Student: The target is the ribonuclease P protein component from an Acholeplasmataceae bacterium: MNRKYCLKKSKEIEKLIKARRSVGDHYYTVYYEFKEDALPQVAVSVSKKIKTAVAKNYEKRVIREILRPVLSLLAGTKVLVVAKQAAREIRFAEKKERLLKLIKRINKEKK

The starting binder is an antibody Fv, numbered sequentially along each chain: VH: QVQLVQSGAEVKKPGASVKVSCKASGYTFNAYEYVWVRQAPGQGLEWMGDLLPVVDLLFYSENFKGRVTMTRDTSTSTVYMELSSLRSEDTAVYYCAREDFNKIGEIHWGQGTLVTVSS VL: DIQMTQSPSSLSASVGDRVTITCQASQDLNGDVSWYQQKPGKAPKLLIYYTNRLTDGVPSRFSGSGSGQDYTLTISSLQPEDFATYYCLQDNFFGYTFGQGTKLEIK

Computed backbone of the complex, before any changes:
Amino acid sequence: MNRKYCLKKSKEIEKLIKARRSVGDHYYTVYYEFKEDALPQVAVSVSKKIKTAVAKNYEKRVIREILRPVLSLLAGTKVLVVAKQAAREIRFAEKKERLLKLIKRINKEKK
Amino acid sequence: QVQLVQSGAEVKKPGASVKVSCKASGYTFNAYEYVWVRQAPGQGLEWMGDLLPVVDLLFYSENFKGRVTMTRDTSTSTVYMELSSLRSEDTAVYYCAREDFNKIGEIHWGQGTLVTVSS
Amino acid sequence: DIQMTQSPSSLSASVGDRVTITCQASQDLNGDVSWYQQKPGKAPKLLIYYTNRLTDGVPSRFSGSGSGQDYTLTISSLQPEDFATYYCLQDNFFGYTFGQGTKLEIK
């Protein structure tokens, strides 16, 4: 994922979580904030219940791959995507479907 | 101004298939969701399926699963809905609609395509 | 499957009346409800999305409300052009369910 679309600062990530704007399902939680005229900004994390570095890195990479072709759907939006333990139990195609449904939910809030 | 133009009316026999096209004006193939809906004479609206072309996400109504296929042609900004094994109950007006995924609430409808299934 | 039940199925009202149409879902929709207007021979027209967001160009006499399983469309003062069939729609997931429709007729 291009560096200009990465949300890196821990203070900004913490602000997203504290703002209490999120959507989620059994597999993912997505925290979000709207920022007028901003490029998409994405941070990726995993639940602390995902124990191994290999599993953590795999789930993060999967999220980045799903979001990379659809960053335009997050225009003017900062997001933190968090994979839950249950996300490990579903295939890539279903992960994609679930994440895109959550992004559609976020965009319904945009006006 | 976005316009959706659907293919013309069709008359089919039971057991045949029909393929309805929906062409968008303009060249942009951005974050649009396409939706297919039908309406039998004197009846309500019935969702058939939707397509998000940018990621090839297809979602079909269980009422039509196995009989409906949606496809796209990005070079012509056209989506297609094909309904197979037609029955007289499939006589309806078939609508396509296109919604901007980034601007929920901006939805445009085609003019509708009458499909008549009779012996 | 999510089911959407509209009430009433039909309604007679006069110009100037306040009209309320309700829609009940079989499960919690988290506000993912839209309302459509349809006149005979015409494509449906989106009035309201996400419970209470008015589509551009829709008169302010239309409003929506609700949460969970129960949603409402209100027309505060009917105009002659408002006589049509109204549908609620859930789009909580990729996948839609329309209510059966409410026909609004002139009294």
């Amino acid at each position: 994922m291009n560096r200009k679309y990465c949300l890196k600062k821990s203070k900004e990530i913490e602000k997203l979580i504290k703002a209490r704007r999120s959507v989620g399902d059994h597999y993912y939680t997505v925290y979000y904030e709207f920022k007028e005229d901003a490029l998409p900004q994405v941070a990726v994390s995993v639940s602390k219940k995902i124990k191994t570095a290999v599993a953590k890195n795999y789930e993060k990479r999967v999220i980045r791959e799903i979001l990379r072709p659809v960053l335009s759907l997050l225009a003017g939006t900062k997001v933190l995507v968090v994979a839950k333990q249950a996300a490990r139990e579903i295939r890539f195609a279903e992960k994609k479907e679930r994440l895109l449904k959550l992004i559609k939910r976020i965009n319904k809030e945009k006006k | 101004q976005v316009q959706l133009v659907q293919s013309g009316a069709e008359v089919k026999k039971p057991g045949a298939s029909v393929k309805v096209s929906c062409k968008a004006s303009g060249y942009t193939f951005n974050a649009y969701e396409y939706v297919w809906v039908r309406q039998a004479p004197g009846q309500g609206l019935e969702w058939m399926g939707d397509l998000l072309p940018v990621v090839d996400l297809l979602f079909y109504s269980e009422n039509f699963k196995g009989r409906v296929t949606m496809t796209r042609d990005t070079s012509t900004s056209t989506v297609y809905m094909e309904l197979s094994s037609l029955r007289s109950e499939d006589t309806a007006v078939y609508y396509c609609a296109r919604e901007d995924f980034n601007k929920i609430g901006e939805i445009h409808w085609g003019q509708g395509t009458l499909v008549t299934v009779s012996s | 499957d999510i089911q959407m039940t509209q009430s009433p199925s039909s309604l007679s009202a006069s110009v100037g009346d306040r009209v309320t149409i309700t829609c009940q879902a079989s499960q919690d929709l988290n506000g993912d409800v839209s309302w459509y207007q349809q006149k005979p021979g015409k494509a449906p027209k989106l009035l309201i999305y996400y419970t209470n967001r008015l589509t551009d160009g829709v008169p302010s006499r239309f409003s929506g409300s609700g949460s969970g399983q129960d949603y409402t469309l209100t027309i505060s003062s009917l105009q002659p052009e408002d006589f049509a069939t109204y549908y609620c729609l859930q789009d909580n997931f990729f996948g839609y369910t329309f209510g059966q429709g409410t026909k609004l007729e002139i009294k």

What does the site look like?

Tutor: It is mostly helical and rich in positive charge, from target K96, R98, K101, K104, R105 and K108. Target L73 and L100 offer hydrophobic surface, while E97 and E109 are acidic. At the start, heavy-chain E33 forms a salt bridge with target K104, and light-chain D32 and D91 pair with target K108. All structures and outcomes here are computed predictions, untested by experiment.

Student: What happens with heavy-chain E33R plus light-chain L54P and F93R?

Tutor: Predicted binding is weaker, so the start remains the working design. Light-chain F93 originally rests against target K101, while light-chain L54 has no steady contact. The variant cannot be placed reliably, so its contacts are unknown. Trading the acid beside target K104 for a positive charge is one plausible cost.

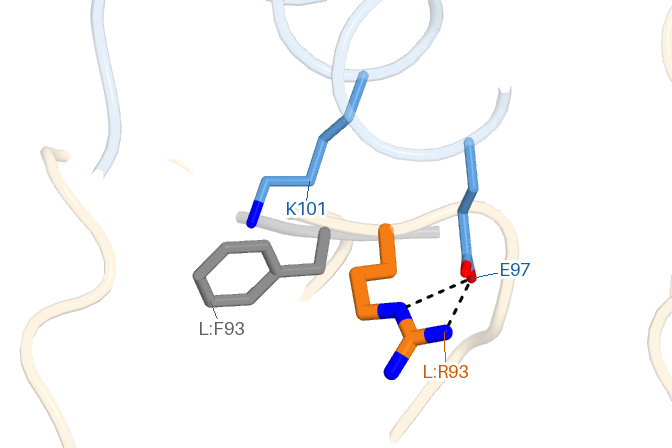
Light-chain F93R near target E97 and K101, with the old side chain gray, the new one orange and target residues blue. These views use one predicted model apiece and draw its polar contacts as dashes; a bond that most other predictions lack is treated as absent in the text.

Student: And light-chain Y50L with F93S?

Tutor: Computed binding goes up sharply, and this becomes the working design. Light-chain L50 gives up the tyrosine's hydrogen bond to target E109 but lies against R105 as well as K108 and E109. Light-chain S93 only grazes target K101. Elsewhere, the light-chain N30 backbone gains a hydrogen bond to target R105, and light-chain D91 a salt bridge to target K104. Smaller side chains may let the loops settle better, though this design cannot separate the swaps.

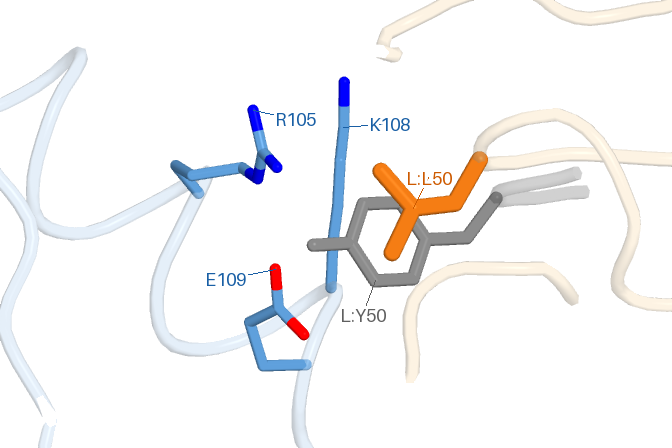
Light-chain Y50L beside target R105, K108 and E109.

Student: What about heavy-chain I104E and light-chain R53K?

Tutor: The pair is predicted to be deleterious and is dropped. The isoleucine touches target K104, N107 and K108, whereas glutamate keeps only K108. The arginine bonds to the backbone of target K108 and E109 and forms a salt bridge with E109; lysine hardly reaches either. Keeping the charge apparently cannot replace arginine's reach and branched hydrogen-bonding tip.

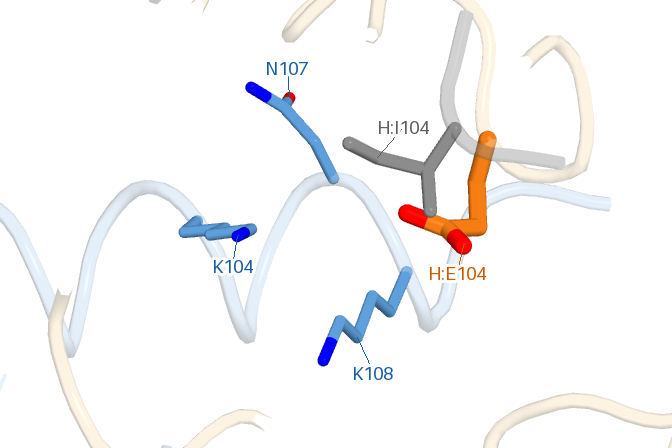
Heavy-chain I104E with target K104, N107 and K108.

Student: How does light-chain R53Y fare alone?

Tutor: It is predicted to weaken binding, so arginine stays. Tyrosine merely brushes target E109, losing the salt bridge and the bonds to the target backbone, which probably explains the decline.

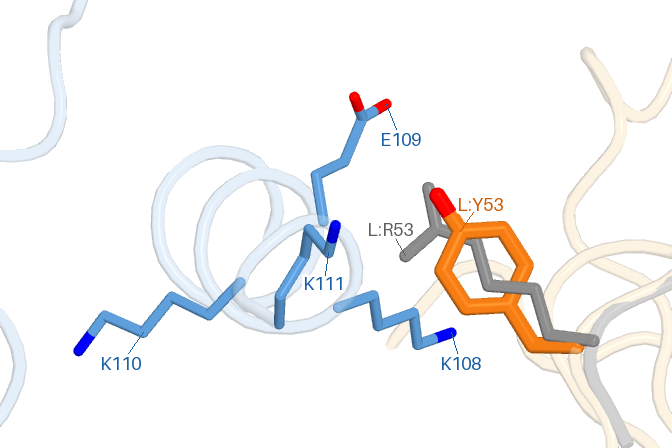
Light-chain R53Y near target K108 through K111.

Student: Suppose heavy-chain L52G comes with light-chain N30H and F94M?

Tutor: Computed binding goes down steeply, and none is kept. In the working design, heavy-chain L52 grazes target L73, light-chain N30 bonds to target R105, and light-chain F94 sits against target L100. No reliable arrangement emerges for the variant, so contacts cannot tell us which swap matters.

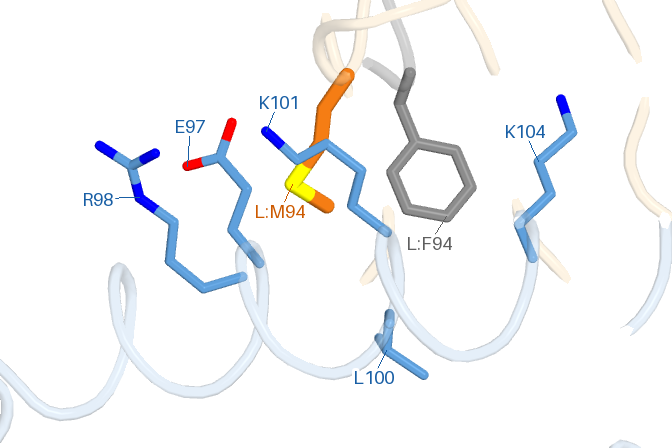
Light-chain F94M, overlaid on the earlier design's pose, near target E97, R98, L100, K101 and K104.

Student: What does heavy-chain I104W do?

Tutor: It is predicted to be neutral, and isoleucine stays. Tryptophan still touches target K104 and K108 but loses N107, and heavy-chain V55 stops packing against target K96. The extra bulk seems to buy nothing.

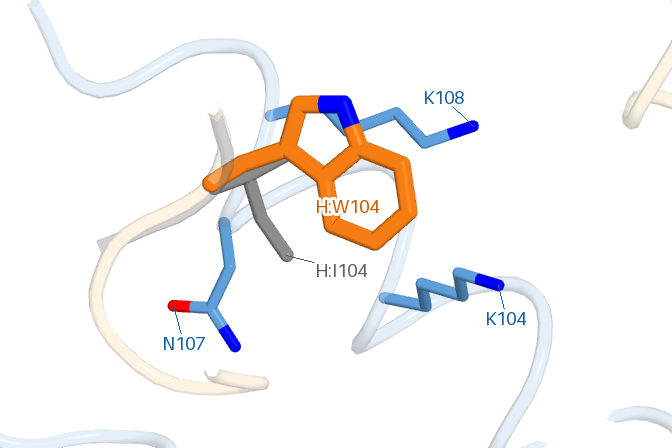
Heavy-chain I104W beside target K104, N107 and K108.

Student: And heavy-chain F101W?

Tutor: Predicted binding is stronger, so it joins the working design. Tryptophan keeps the contacts with target L73 and K104 and the backbone hydrogen bond to N107, while exchanging I103 for L100. Heavy-chain L57 also meets target E97. The larger ring may better span the hydrophobic surface between the two target leucines.

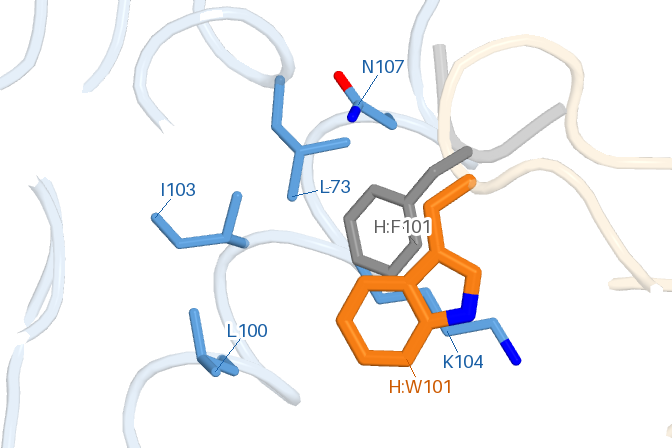
Heavy-chain F101W among target L73, L100, I103, K104 and N107.

Student: What comes of heavy-chain V55Q with light-chain N30D?

Tutor: The predicted effect is strongly negative, and both are discarded. Valine nestles against target P69 and K96, with its backbone bonded to K96. Glutamine instead touches target V70 and bonds to S72, and neighbouring heavy-chain contacts rearrange. The aspartate adds a salt bridge to target R105, which seemingly cannot offset that shift.

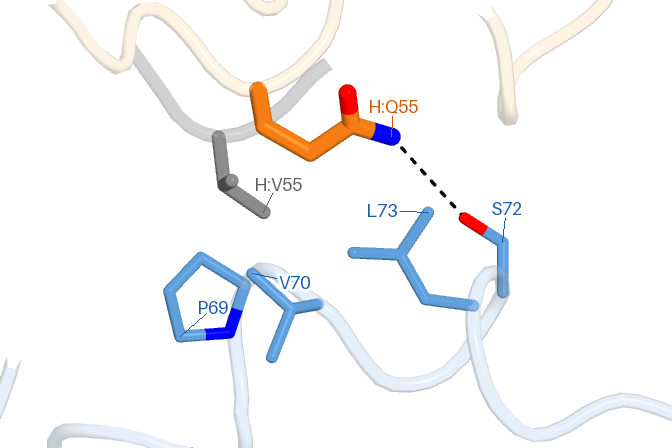
Heavy-chain V55Q near target P69, V70, S72 and L73, with the old binder overlaid on the new pose.

Student: How about light-chain F94Y?

Tutor: Computed binding is essentially unchanged, and phenylalanine stays. It touches target E97 here, while tyrosine has no steady contact, suggesting that this contact contributes little in this design.

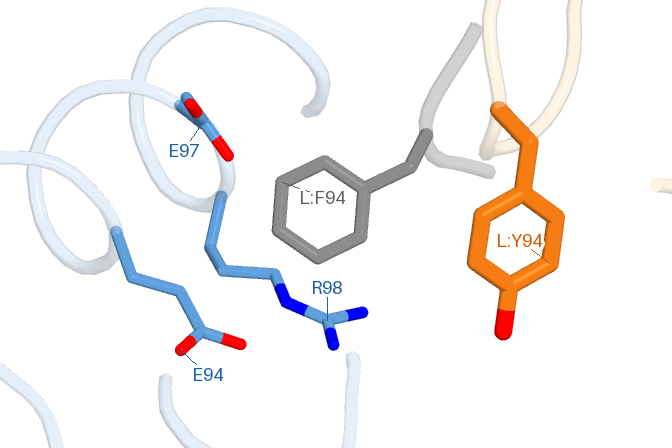
Light-chain F94Y near target E94, E97 and R98.

Student: What if heavy-chain L57F, N102I and I104S come together?

Tutor: They are predicted to be beneficial, and all enter the working design. Heavy-chain F57 reaches target L100 as well as E97, and heavy-chain I102 meets target L73, as asparagine does, but with a nonpolar side chain. Heavy-chain S104 trades packing against target K104 and N107 for hydrogen bonds to the backbone of N107 and K108. Heavy-chain L52 and light-chain F94 also close onto target L100, though light-chain R53 loses its bond to the target E109 backbone. Better burial of L100 may help, but no single swap can take the credit.

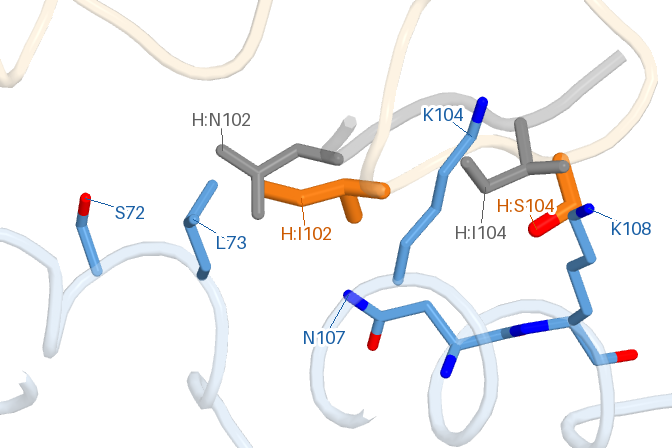
Heavy-chain I104S and N102I with target S72, L73, K104, N107 and K108.

Student: What about heavy-chain A31R with light-chain D32W and L50Y?

Tutor: Predicted binding is much weaker, so the working design stands. The arginine barely reaches target L73, where alanine fits closely. Tryptophan lies along target R105, K108 and E109 but forfeits the aspartate's salt bridge to K108. Tyrosine loses leucine's packing against target R105 and K108, and light-chain N30 releases target R105. Any of these could contribute.

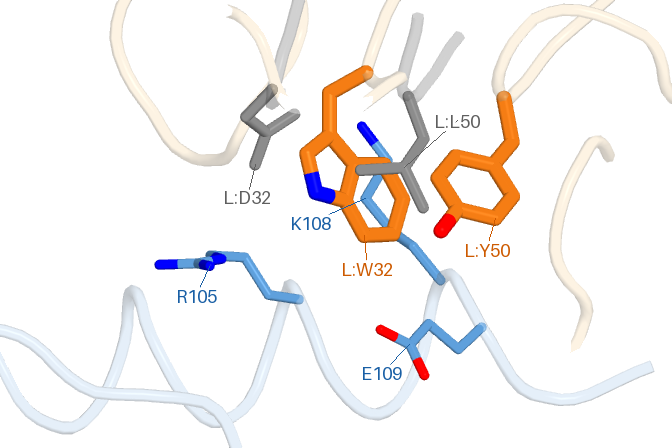
Light-chain D32W and L50Y beside target R105, K108 and E109.

Student: And light-chain L50Y paired with F94Y?

Tutor: This is predicted to weaken binding greatly, and neither is kept. Light-chain Y50 bonds to target E109 but leaves R105, which again loses its bond with light-chain N30. Light-chain Y94 abandons target E97, L100 and K101 for a hydrogen bond and packing with R98. The new polar contacts appear to be a poor exchange.

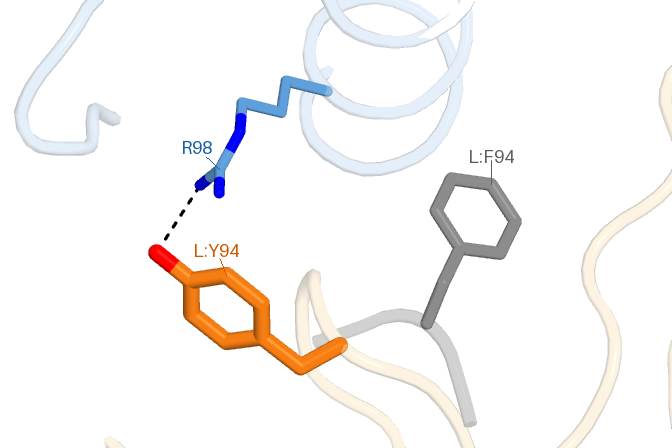
Light-chain F94Y and target R98, with the old binder overlaid on the new pose.

Student: How do heavy-chain S104V and light-chain D32W and N92D fare?

Tutor: Computed binding goes down markedly, and they are set aside. Valine has no hydroxyl to maintain serine's bonds to the target backbone, and tryptophan removes a salt bridge to target K108. Light-chain D92 pairs with target R105 in place of a backbone bond to R98, which apparently does not compensate.

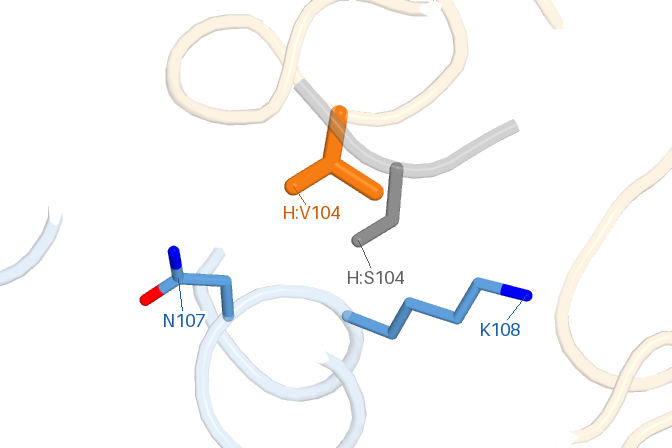
Heavy-chain S104V beside target N107 and K108.

Student: What does heavy-chain L52A do alone?

Tutor: It is predicted to be strongly deleterious, so leucine stays. Alanine no longer reaches target L100, and light-chain F94 also loses target L100 and K101. Light-chain R53 regains its bond to the target E109 backbone, without rescuing the design. The leucine probably supports a hydrophobic cluster shared by both chains.

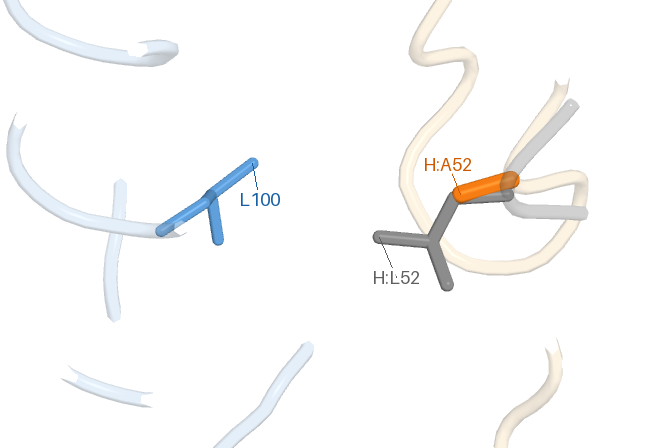
Heavy-chain L52A next to target L100.

Student: Suppose heavy-chain S104V joins light-chain L50Y and F94Y?

Tutor: The predicted effect is large and negative, so nothing carries forward. Valine touches target N107 and K108 without serine's hydrogen bonds. Light-chain Y50 moves from target R105 and K108 to E109, light-chain Y94 retains only target E97, and light-chain N30 loses its bond to target R105. The losses cannot be ranked from this design.

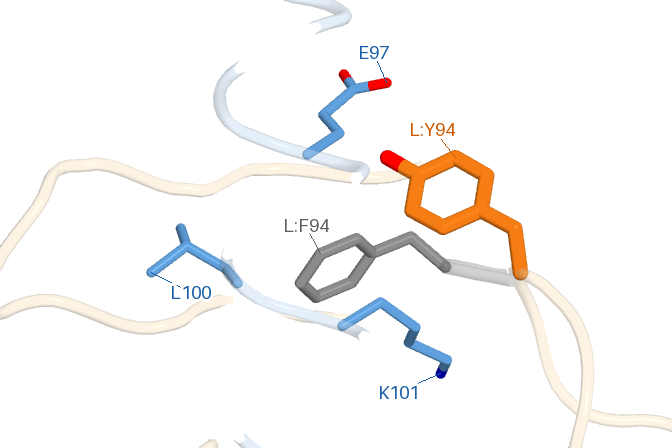
Light-chain F94Y with target E97, L100 and K101.

Student: And light-chain D32W by itself?

Tutor: Predicted binding is far weaker, so aspartate stays. Tryptophan spreads over target K104, R105 and K108, but the salt bridge from this position to K108 disappears, as do those from light-chain D91 to target K101 and K104. Heavy-chain E99 does pick up target K108. Even so, this lysine cluster seems to prefer charge pairing to aromatic bulk.

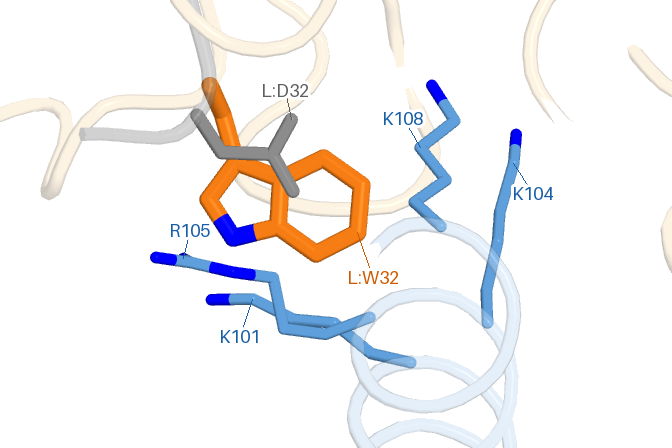
Light-chain D32W among target K101, K104, R105 and K108.

Student: What about heavy-chain A31N with light-chain R53Y?

Tutor: Together they are predicted to be neutral and are not adopted. Asparagine loosens the contact with target L73. Tyrosine rests against target K111, as arginine does, but drops the bond to the K108 backbone. The arginine already lacks its salt bridge to target E109 here, which may be why its replacement is now tolerated.

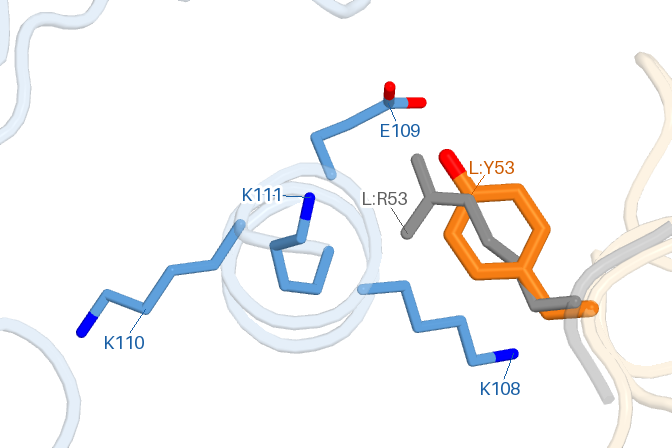
Light-chain R53Y alongside target K108 through K111.

Student: How does light-chain L50Y fare on its own?

Tutor: Computed binding goes down sharply, and leucine stays. Tyrosine keeps target K108 and bonds to E109, but loses R105. As in every design that restores this tyrosine, light-chain N30 also loses its bond to target R105. This suggests that leucine accounts for much of the earlier gain, perhaps by leaving room for that arginine.

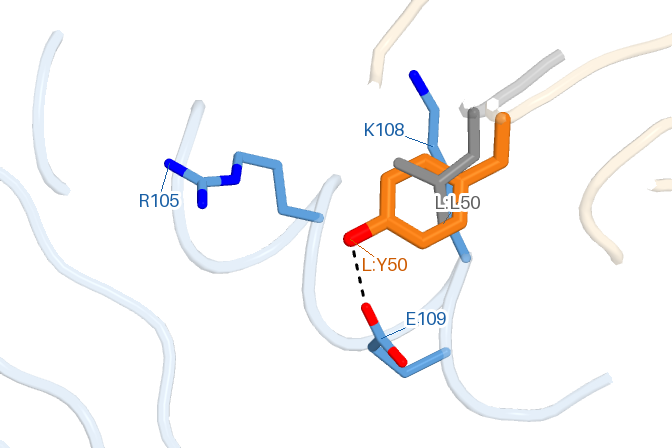
Light-chain L50Y with target R105, K108 and E109.

Student: Which design is best overall?

Tutor: The one carrying light-chain Y50L and F93S with heavy-chain L57F, W101 from the F101W swap, N102I and I104S. Its predicted binding is far stronger than the start's, and its interface is modelled with confidence. Its sequence is: VH: QVQLVQSGAEVKKPGASVKVSCKASGYTFNAYEYVWVRQAPGQGLEWMGDLLPVVDFLFYSENFKGRVTMTRDTSTSTVYMELSSLRSEDTAVYYCAREDWIKSGEIHWGQGTLVTVSS VL: DIQMTQSPSSLSASVGDRVTITCQASQDLNGDVSWYQQKPGKAPKLLIYLTNRLTDGVPSRFSGSGSGQDYTLTISSLQPEDFATYYCLQDNSFGYTFGQGTKLEIK

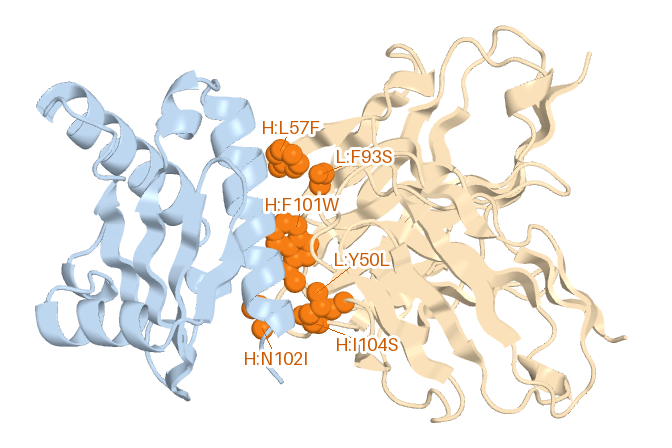
The whole final complex, with the target pale blue, the binder pale orange and side chains that differ from the start as orange spheres.

Student: So what does this target want from a binder?

Tutor: The predictions favor acids facing its lysines: light-chain D32 at target K108, light-chain D91 among target K101, K104 and K108, and heavy-chain E33 and E99 at target K104. Of these acids, only light-chain D32 is tested alone.

They also favor hydrophobic cover over target L73 and L100, most clearly from heavy-chain L52 and W101, joined by heavy-chain F57 and I102 and light-chain F94. Light-chain position 50 is better served by leucine against target R105 and K108. Heavy-chain V55 by target P69 and K96, and a small hydrogen-bonding serine at heavy-chain position 104, also look useful, although that evidence comes from combined swaps.

The things to avoid are tyrosine at light-chain position 50, tryptophan in place of light-chain D32, and shortening heavy-chain L52. Light-chain R53 is best kept wherever it pairs with target E109. In these predictions, a new hydrogen bond or salt bridge seldom pays if it disturbs the packing and charge pairs around it.